# Side-chain swaps in a nanobody against a Vibrionaceae cell surface protein

The target is a cell surface protein from Vibrionaceae, or possibly one domain of it: MFKYLFLITSFLLLGCQNNLGTEGLEYAKNPDGSYDKTIIVNYVGKEKNVIIPDYVTEIGYGAFRDYELTSVSIPNSVTEIGDYAFVYNQLTSVTIPDSVTKIGVWAFAVNQLTSVTIPDSLTKIEEGAFRGNELTSVTIPDSVTEIGEGAFYSNQLTSVTIPNSVTEIGDYAFRGNELTSVTIPDSVTKIRGWAFSGNKLTSVSIPNSVTEIGDGAFNDSVKIERR

The starting nanobody, numbered sequentially along its chain: QVQLVESGGGLAKPGGSLRLSCVATGTFRTIGFMGWYRQAPGKDRELVAEITRFGNTNYADSVKGRFTISRDDAKNAVYLQMSDLKSEDTAVYYCNIDADVEFGRGYRSKSYWGQGTRVTVSS

This is the structural model for those sequences.
């Protein structure tokens, strides 16, 4: 009896370690002072390869800021990735689950991402969300209507697909990439300042729907052709 | 918070060389885009050269083949090697650096400008 119970207890503890995720995760507090384990707000662990437990629904503000992470496993339960959640890490890749409906300001800024698949449920690419990575291409989902300030600033993009849903391209959105061409969809009405500066464009075709082209949106050498 | 210290301007003869330096000091996390602009008397400020954090460069047509931009991230510095100087290169030269700084509980990217260093090219 006691020997059998001890074995069951040991087996359950070993299984629960994987379900608890990486040691050092800290959770939000409810108003009554109890912990809400669905929301991660901080990381005080030492692992650079973080596994987030499958009961988490939100990765909070700055939760993994500046921890030199090399990888993170984000479960399909997560719906929100907060502002600055993974800023200043060393992520070379990340799988963002299709369940994610929000990626916050600077959430993946200053990592080493060479690619990313952006969830189809996003309506906006927030300010700086992927700034300062190593992306060589990106496909922006058809759900997106707005590309925020500096969203892809300082990457290595040689191509980008901007869908017909986008109406606004924010300040610095693609500044400091390697684009040799870009197609501006007929849906776009605003291209804000420096949005495509510091690229390799020689010309661009701008639809008549665009009523605002911000200062420095294209380098002076770029031939602008209206259509 | 962030200060840019420019040096290397001055007088040159046509065909001569100068090397401009700009060093960022103060509190910041990372430096992104760096560049040199110039403004001649009675003219608008214009881009001369720019360099990404990956070392990719763009130049104004008027300086291609004569000027070389470079950066040293260990020193937080950007340089402009100017060769085969011409009278039309006479201007005040400004460095420009984009840096990430802490702001509130988060970060902002801010553009910083030097005070300017004069380059005069005359016979």
């Amino acid at each position: 009896m006691f020997k059998y119970l001890f074995l069951i207890t040991s087996f359950l503890l070993l299984g629960c370690q994987n379900n608890l995720g990486t040691e050092g995760l800290e959770y939000a507090k409810n108003p009554d002072g109890s912990y809400d384990k669905t929301i991660i707000v901080n990381y005080v662990g030492k692992e650079k390869n973080v596994i987030i437990p499958d009961y988490v629904t939100e990765i909070g503000y700055g939760a993994f800021r500046d921890y030199e992470l090399t990888s993170v496993s984000i479960p399909n339960s997560v719906t929100e990735i907060g502002d600055y959640a993974f800023v200043y890490n060393q992520l070379t890749s990340v799988t963002i689950p299709d369940s994610v409906t929000k990626i916050g300001v600077w959430a993946f800024a200053v990592n080493q991402l060479t690619s990313v698949t952006i969830p189809d449920s996003l309506t906006k690419i927030e300010e700086g969300a992927f700034r300062g990575n190593e992306l060589t291409s990106v496909t922006i989902p058809d759900s997106v209507t707005e590309i925020g300030e500096g969203a892809f600033y300082s990457n290595q993009l040689t191509s980008v697909t901007i869908p017909n849903s986008v109406t606004e391209i924010g300040d610095y959105a693609f500044r400091g990439n390697e684009l040799t061409s870009v197609t501006i969809p007929d849906s776009v009405t605003k291209i804000r300042g420096w949005a495509f500066s510091g690229n390799k464009l020689t010309s661009v075709s701008i639809p008549n729907s665009v009523t605002e082209i911000g200062d420095g949106a294209f380098n002076d050498s770029v031939k602008i052709e209206r259509r | 918070q962030v200060q840019l210290v420019e040096s290397g301007g001055g007088l040159a003869k046509p065909g001569g060389s100068l090397r401009l330096s700009c060093v960022a000091t103060g509190t910041f996390r990372t430096i992104g885009f760096m560049g040199w602009y110039r403004q001649a008397p009675g003219k608008d400020r214009e881009l001369v050269a720019e360099i990404t954090r990956f070392g990719n460069t763009n130049y104004a047509d008027s300086v291609k083949g004569r000027f070389t931009i470079s950066r040293d991230d260990a020193k937080n510095a950007v340089y402009l090697q100017m060769s085969d100087l011409k009278s039309e290169d006479t201007a005040v030269y400004y460095c420009n650096i984009d840096a990430d700084v802490e702001f509130g509980r988060g970060y902002r990217s801010k553009s910083y400008w030097g005070q300017g260093t004069r380059v005069t090219v005359s016979s």

All structures and effects on binding described here are computed, not measured.

## 1. Positions 29 and 98

With tyrosine in place of Arg29 in CDR1 and glutamate in place of Asp98 in CDR3, predicted binding is, in a word, better. Tyr29 still rests against target Tyr88 but gives up arginine's salt bridge to Asp66. The longer Glu98 keeps the hydrogen bond to target Tyr153 and the salt bridge to Arg175, and now also packs against that arginine.

Binder Glu50 trades a hydrogen bond to target Asn219 for another salt bridge to Arg175, while binder Phe33 and Asn58 lose hydrogen bonds. Closer engagement of Arg175 may explain the gain, but neither swap can be credited alone. Both are carried forward.

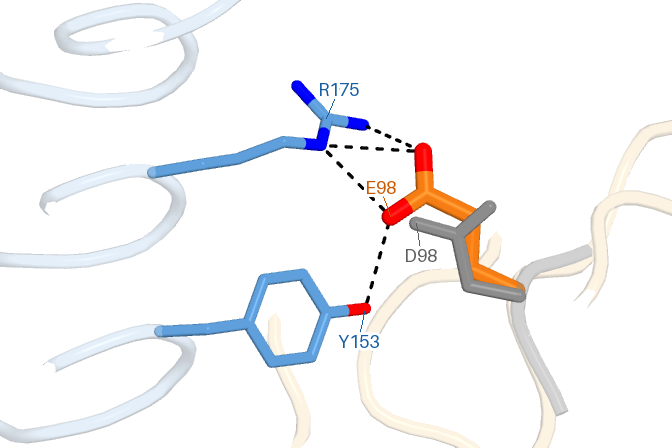
Glutamate (orange) in place of Asp98 (gray), with target Tyr153 and Arg175 in blue. Here and below, any dashes link polar atoms that lie close in one sampled model; the text counts only contacts that most of the models share.

## 2. Positions 30 and 100

The variant with isoleucine in place of both Thr30 in CDR1 and Asp100 in CDR3 is expected to bind far less tightly than the best design so far. Both original residues hydrogen-bond to target Tyr88, and Asp100 forms a salt bridge with target Arg131. The isoleucines offer only packing, around target Val110, and the pose shifts. Lost polar pairing is a likely cause, though each swap's share is unknown.

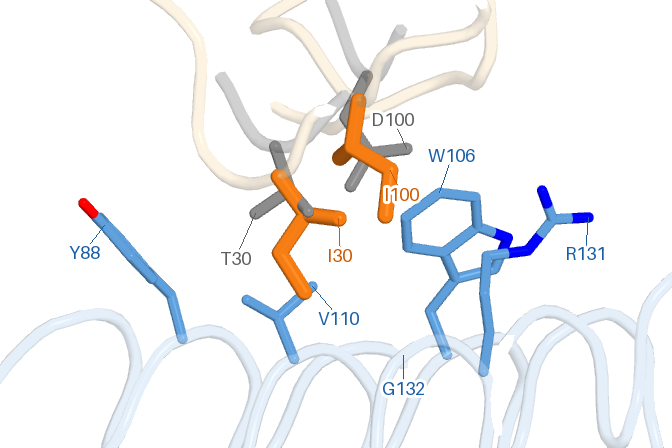
Isoleucine in place of Thr30 and Asp100, with target Tyr88, Trp106, Val110, Arg131 and Gly132.

## 3. Position 52

With alanine in place of Thr52 in CDR2, the binder is predicted to fall far short of the best design so far. Threonine only grazes target Gly176, and alanine makes no lasting contact, yet the nanobody docks differently. So small a contact does not explain so large a loss.

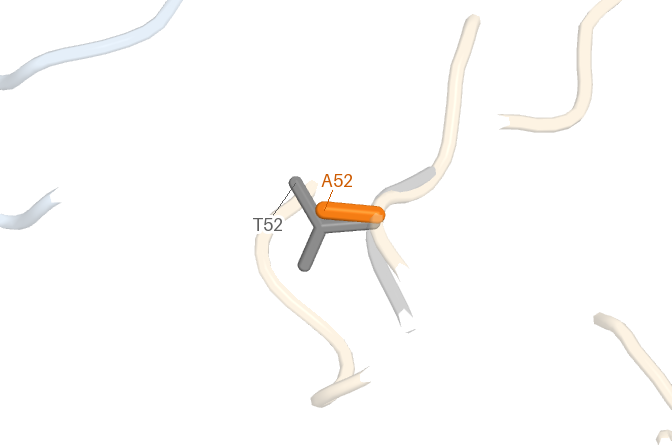
Alanine in place of Thr52, with the old binder laid onto the new pose and no target residue near enough to draw.

## 4. Position 107

Glycine in place of Tyr107 in CDR3 leaves predicted affinity severely compromised. The tyrosine lies against target Arg65, Tyr84, Val87, Tyr88 and Trp106. Glycine makes only a backbone hydrogen bond to Arg65, and the pose changes. The ring appears to anchor the loop in this largely aromatic patch.

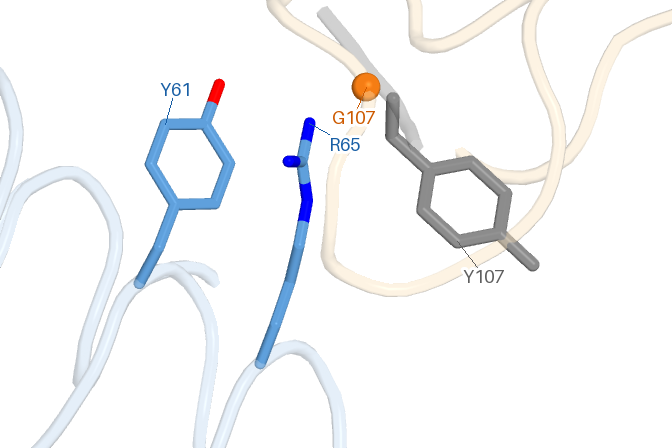
Glycine in place of Tyr107 near target Tyr61 and Arg65, with the old binder laid onto the new pose.

## 5. Positions 56 and 100

This variant has proline in place of Asn56 in CDR2 and glutamine in place of Asp100; relative to the best design so far, modelled binding deteriorates sharply. The swaps remove the amide that hydrogen-bonds to target Glu178 and the charge that pairs with target Arg131. No reliable docking arrangement emerges, so the new contacts are unknown, and either swap or both could be responsible.

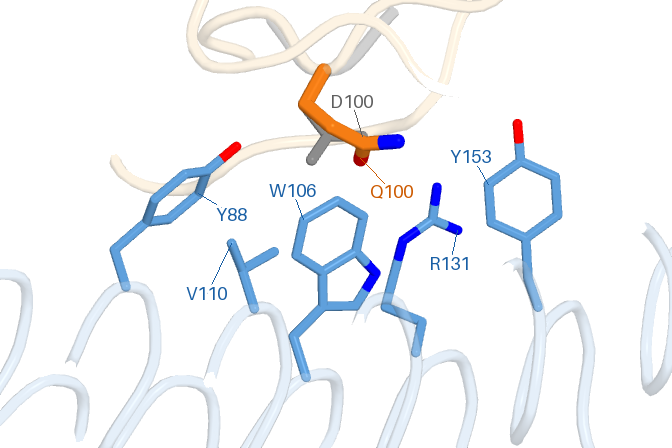
Glutamine in place of Asp100, laid onto the earlier pose, with target Tyr88, Trp106, Val110, Arg131 and Tyr153.

## 6. Position 100

Asparagine in place of Asp100: computed binding drops far below that of the best design so far. Again the nanobody cannot be placed with confidence. Asparagine is nearly the same shape as aspartate but uncharged, which suggests that the salt bridge to target Arg131 is central to this position's role.

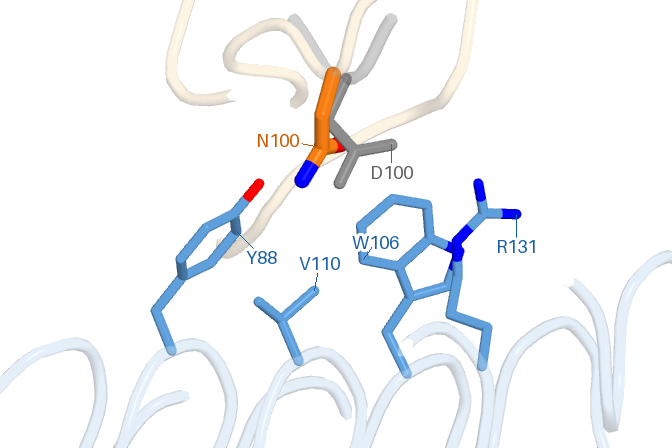
Asparagine in place of Asp100, laid onto the earlier pose, with target Tyr88, Trp106, Val110 and Arg131.

## 7. Positions 32 and 100

For tyrosine in place of Gly32 in CDR1 and proline in place of Asp100, the one-word prediction is worse. Tyr32 presses against target Tyr153 and Ser154, which glycine hardly reaches, and binder Tyr29 gains a hydrogen bond to target Asp66. Pro100 sits against target Tyr88 and Trp106 but lacks aspartate's hydrogen bond and salt bridge. The added contacts may soften a loss that is larger in the other variants lacking Asp100, although the swaps cannot be separated.

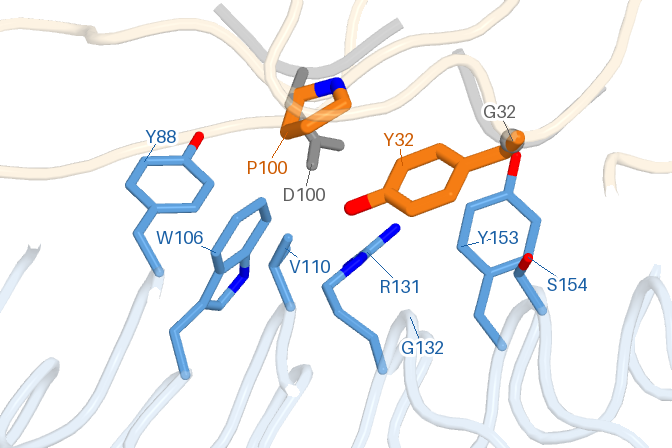
Tyrosine in place of Gly32 and proline in place of Asp100, with target residues including Tyr88, Trp106, Arg131, Tyr153 and Ser154.

## 8. Position 54

The variant with tyrosine in place of Phe54 in CDR2 is expected to bind much more weakly than the best design so far. The ring still lies on target Glu134, Asn155 and Gln156, and gains a hydrogen bond to the backbone of Asn133. However, binder Arg53 loses its bonds to the backbone of target Asn133 and Ser154, and binder Thr30 its backbone bond to target Tyr88. The hydroxyl seems to disturb more than it adds.

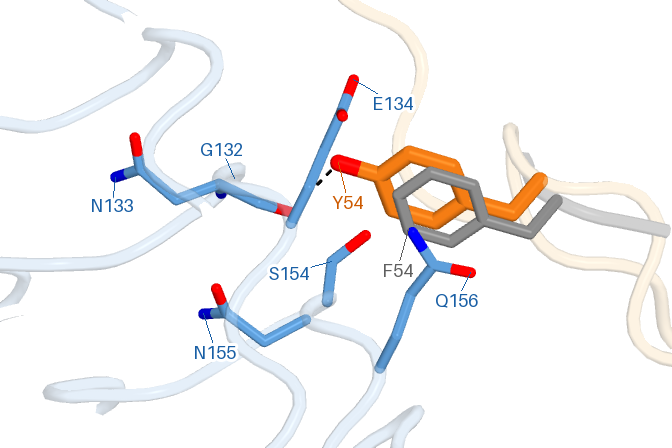
Tyrosine in place of Phe54, with target Gly132, Asn133, Glu134, Ser154, Asn155 and Gln156.

## 9. Position 105

With glutamate in place of Arg105 in CDR3, the binder is predicted to underperform the best design so far. The residue's backbone still hydrogen-bonds to target Tyr61 and Arg65, but its packing against Tyr61 disappears, as does binder Thr30's backbone bond to target Tyr88. Arginine's long, flat-ended cation probably suits an aromatic neighbour better than a carboxylate does.

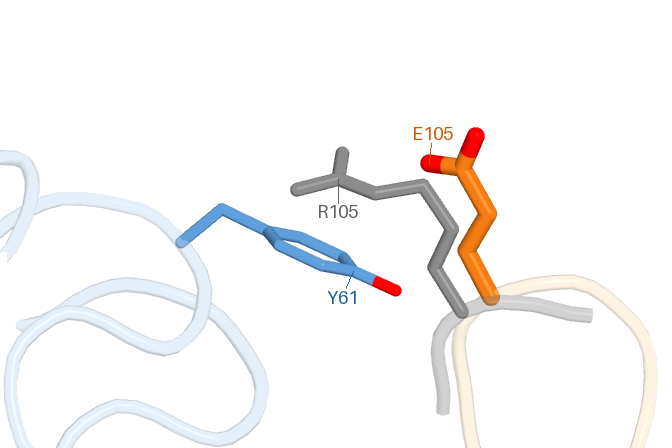
Glutamate in place of Arg105, beside target Tyr61.

## 10. Position 107

Phenylalanine in place of Tyr107 leaves predicted affinity improved. The ring keeps its seat among target Arg65, Tyr84, Val87, Tyr88 and Trp106, and the backbone bond to Tyr84 remains. Only the hydrogen bond to Arg65 goes, so the hydroxyl appears dispensable, though the contacts do not explain a gain. Phe107 is carried forward with Tyr29 and Glu98.

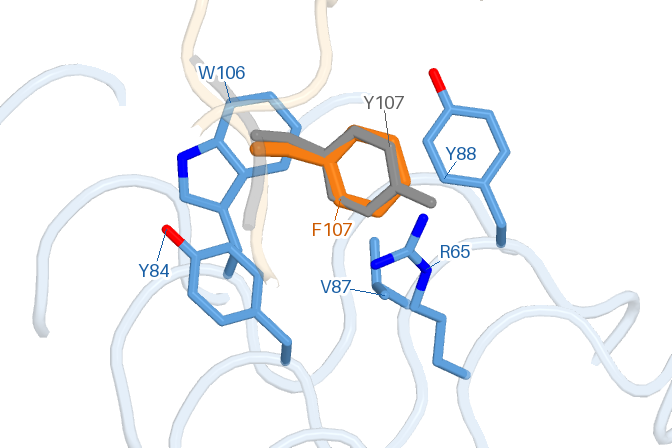
Phenylalanine in place of Tyr107, with target Arg65, Tyr84, Val87, Tyr88 and Trp106.

## 11. Position 54

This variant has alanine in place of Phe54; relative to the best design so far, modelled binding weakens greatly. Alanine reaches target Gln156 but not Glu134 or Asn155. As with tyrosine here, binder Arg53 and Thr30 lose hydrogen bonds, and closer contact between binder Thr52 and target Gly176 does not compensate. Phenylalanine may both cover this surface and help position Arg53.

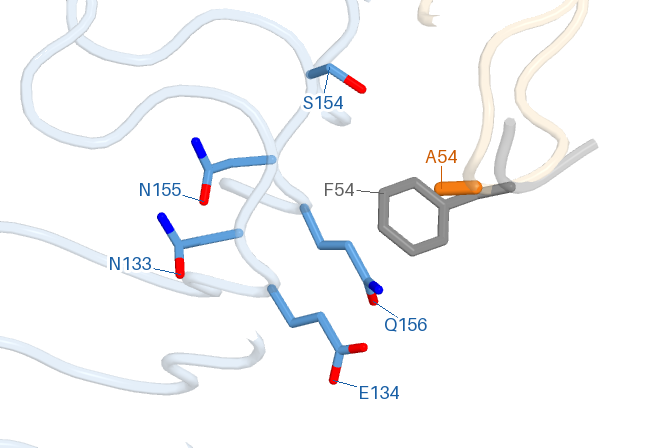
Alanine in place of Phe54, with target Asn133, Glu134, Ser154, Asn155 and Gln156.

## 12. Position 30

Leucine in place of Thr30: computed binding improves over the best design so far. Threonine's side-chain hydrogen bond to target Tyr88 is lost, but the backbone bond survives and leucine meets target Val110. This nonpolar contact plausibly outweighs the hydroxyl. Isoleucine also reaches Val110 in variant 2, but without the backbone bond and with Asp100 replaced, so it offers no clean comparison. Leu30 is carried forward.

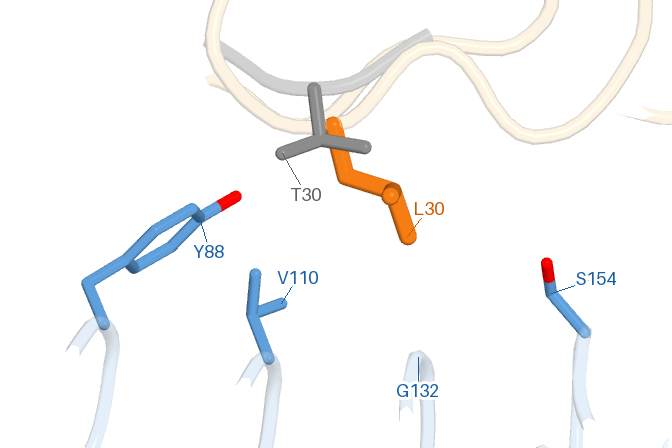
Leucine in place of Thr30, with target Tyr88, Val110, Gly132 and Ser154.

## 13. Position 107

Summed up in a word, the predicted effect of tyrosine in place of Phe107 is neutral. Both rings touch the same target residues, and the backbone bond to target Tyr84 persists. Phenylalanine's earlier advantage does not reappear with Leu30 present, suggesting that the ring matters much more than the hydroxyl. Phe107 stays.

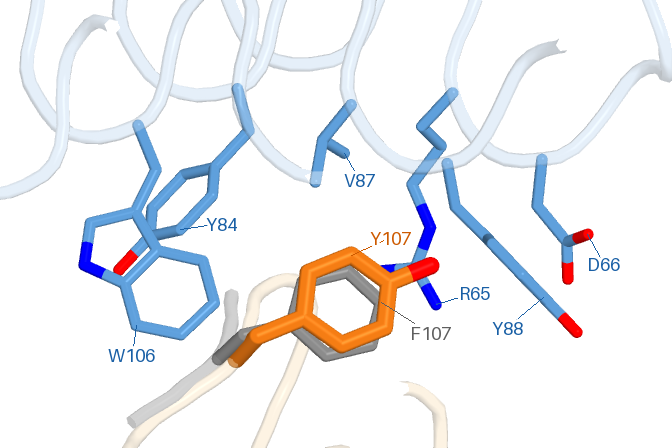
Tyrosine in place of Phe107, with target Arg65, Asp66, Tyr84, Val87, Tyr88 and Trp106.

## 14. Position 54

The variant with methionine in place of Phe54 is expected to bind less tightly than the best design so far. Like alanine, methionine touches target Gln156 and misses Glu134 and Asn155. Binder Arg53 keeps its hydrogen bonds, however, which may explain why the loss is smaller than with alanine or tyrosine. A flexible nonpolar chain seems only a partial substitute for the ring.

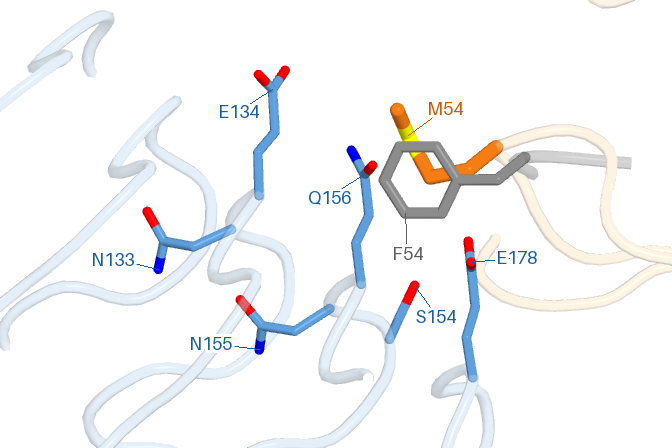
Methionine in place of Phe54, with target Asn133, Glu134, Ser154, Asn155, Gln156 and Glu178.

## The resulting design

The best design overall is variant 12, which carries Tyr29, Leu30, Glu98 and Phe107. It is predicted to bind far better than the starting nanobody, through a confidently modelled interface.

Its sequence: QVQLVESGGGLAKPGGSLRLSCVATGTFYLIGFMGWYRQAPGKDRELVAEITRFGNTNYADSVKGRFTISRDDAKNAVYLQMSDLKSEDTAVYYCNIEADVEFGRGFRSKSYWGQGTRVTVSS

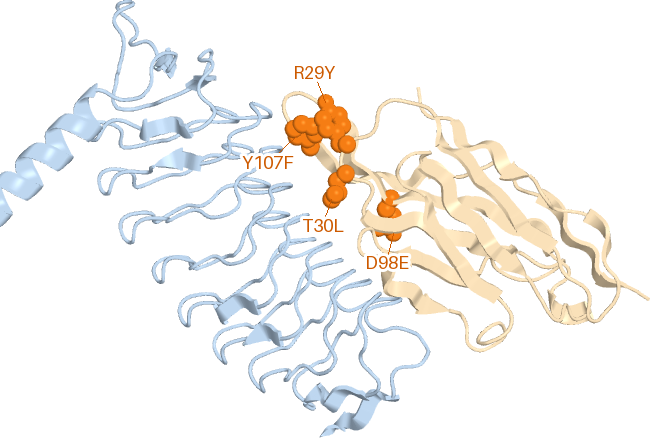
The final complex, with the target pale blue, the binder pale orange and the side chains that differ from the start as orange spheres.

## What this target wants from a binder

In CDR3, the predictions favor phenylalanine or tyrosine at 107 for the patch around target Tyr84, Tyr88 and Trp106, aspartate at 100 for target Arg131, and arginine over glutamate at 105 for target Tyr61. Binder Glu98 and Glu50 pair with target Arg175, although Glu98 is supported only jointly with Tyr29.

In CDR2, they favor phenylalanine at 54, covering target Glu134, Asn155 and Gln156 while binder Arg53 bonds to the target's backbone. Threonine is preferred to alanine at 52, for reasons the contacts leave open. In CDR1, they favor leucine at 30 against target Val110.

The predictions argue against removing the charge at 100, the ring at 107 or the ring at 54. They also warn against adding a hydroxyl at 54, where a new hydrogen bond appears to come at the expense of existing ones.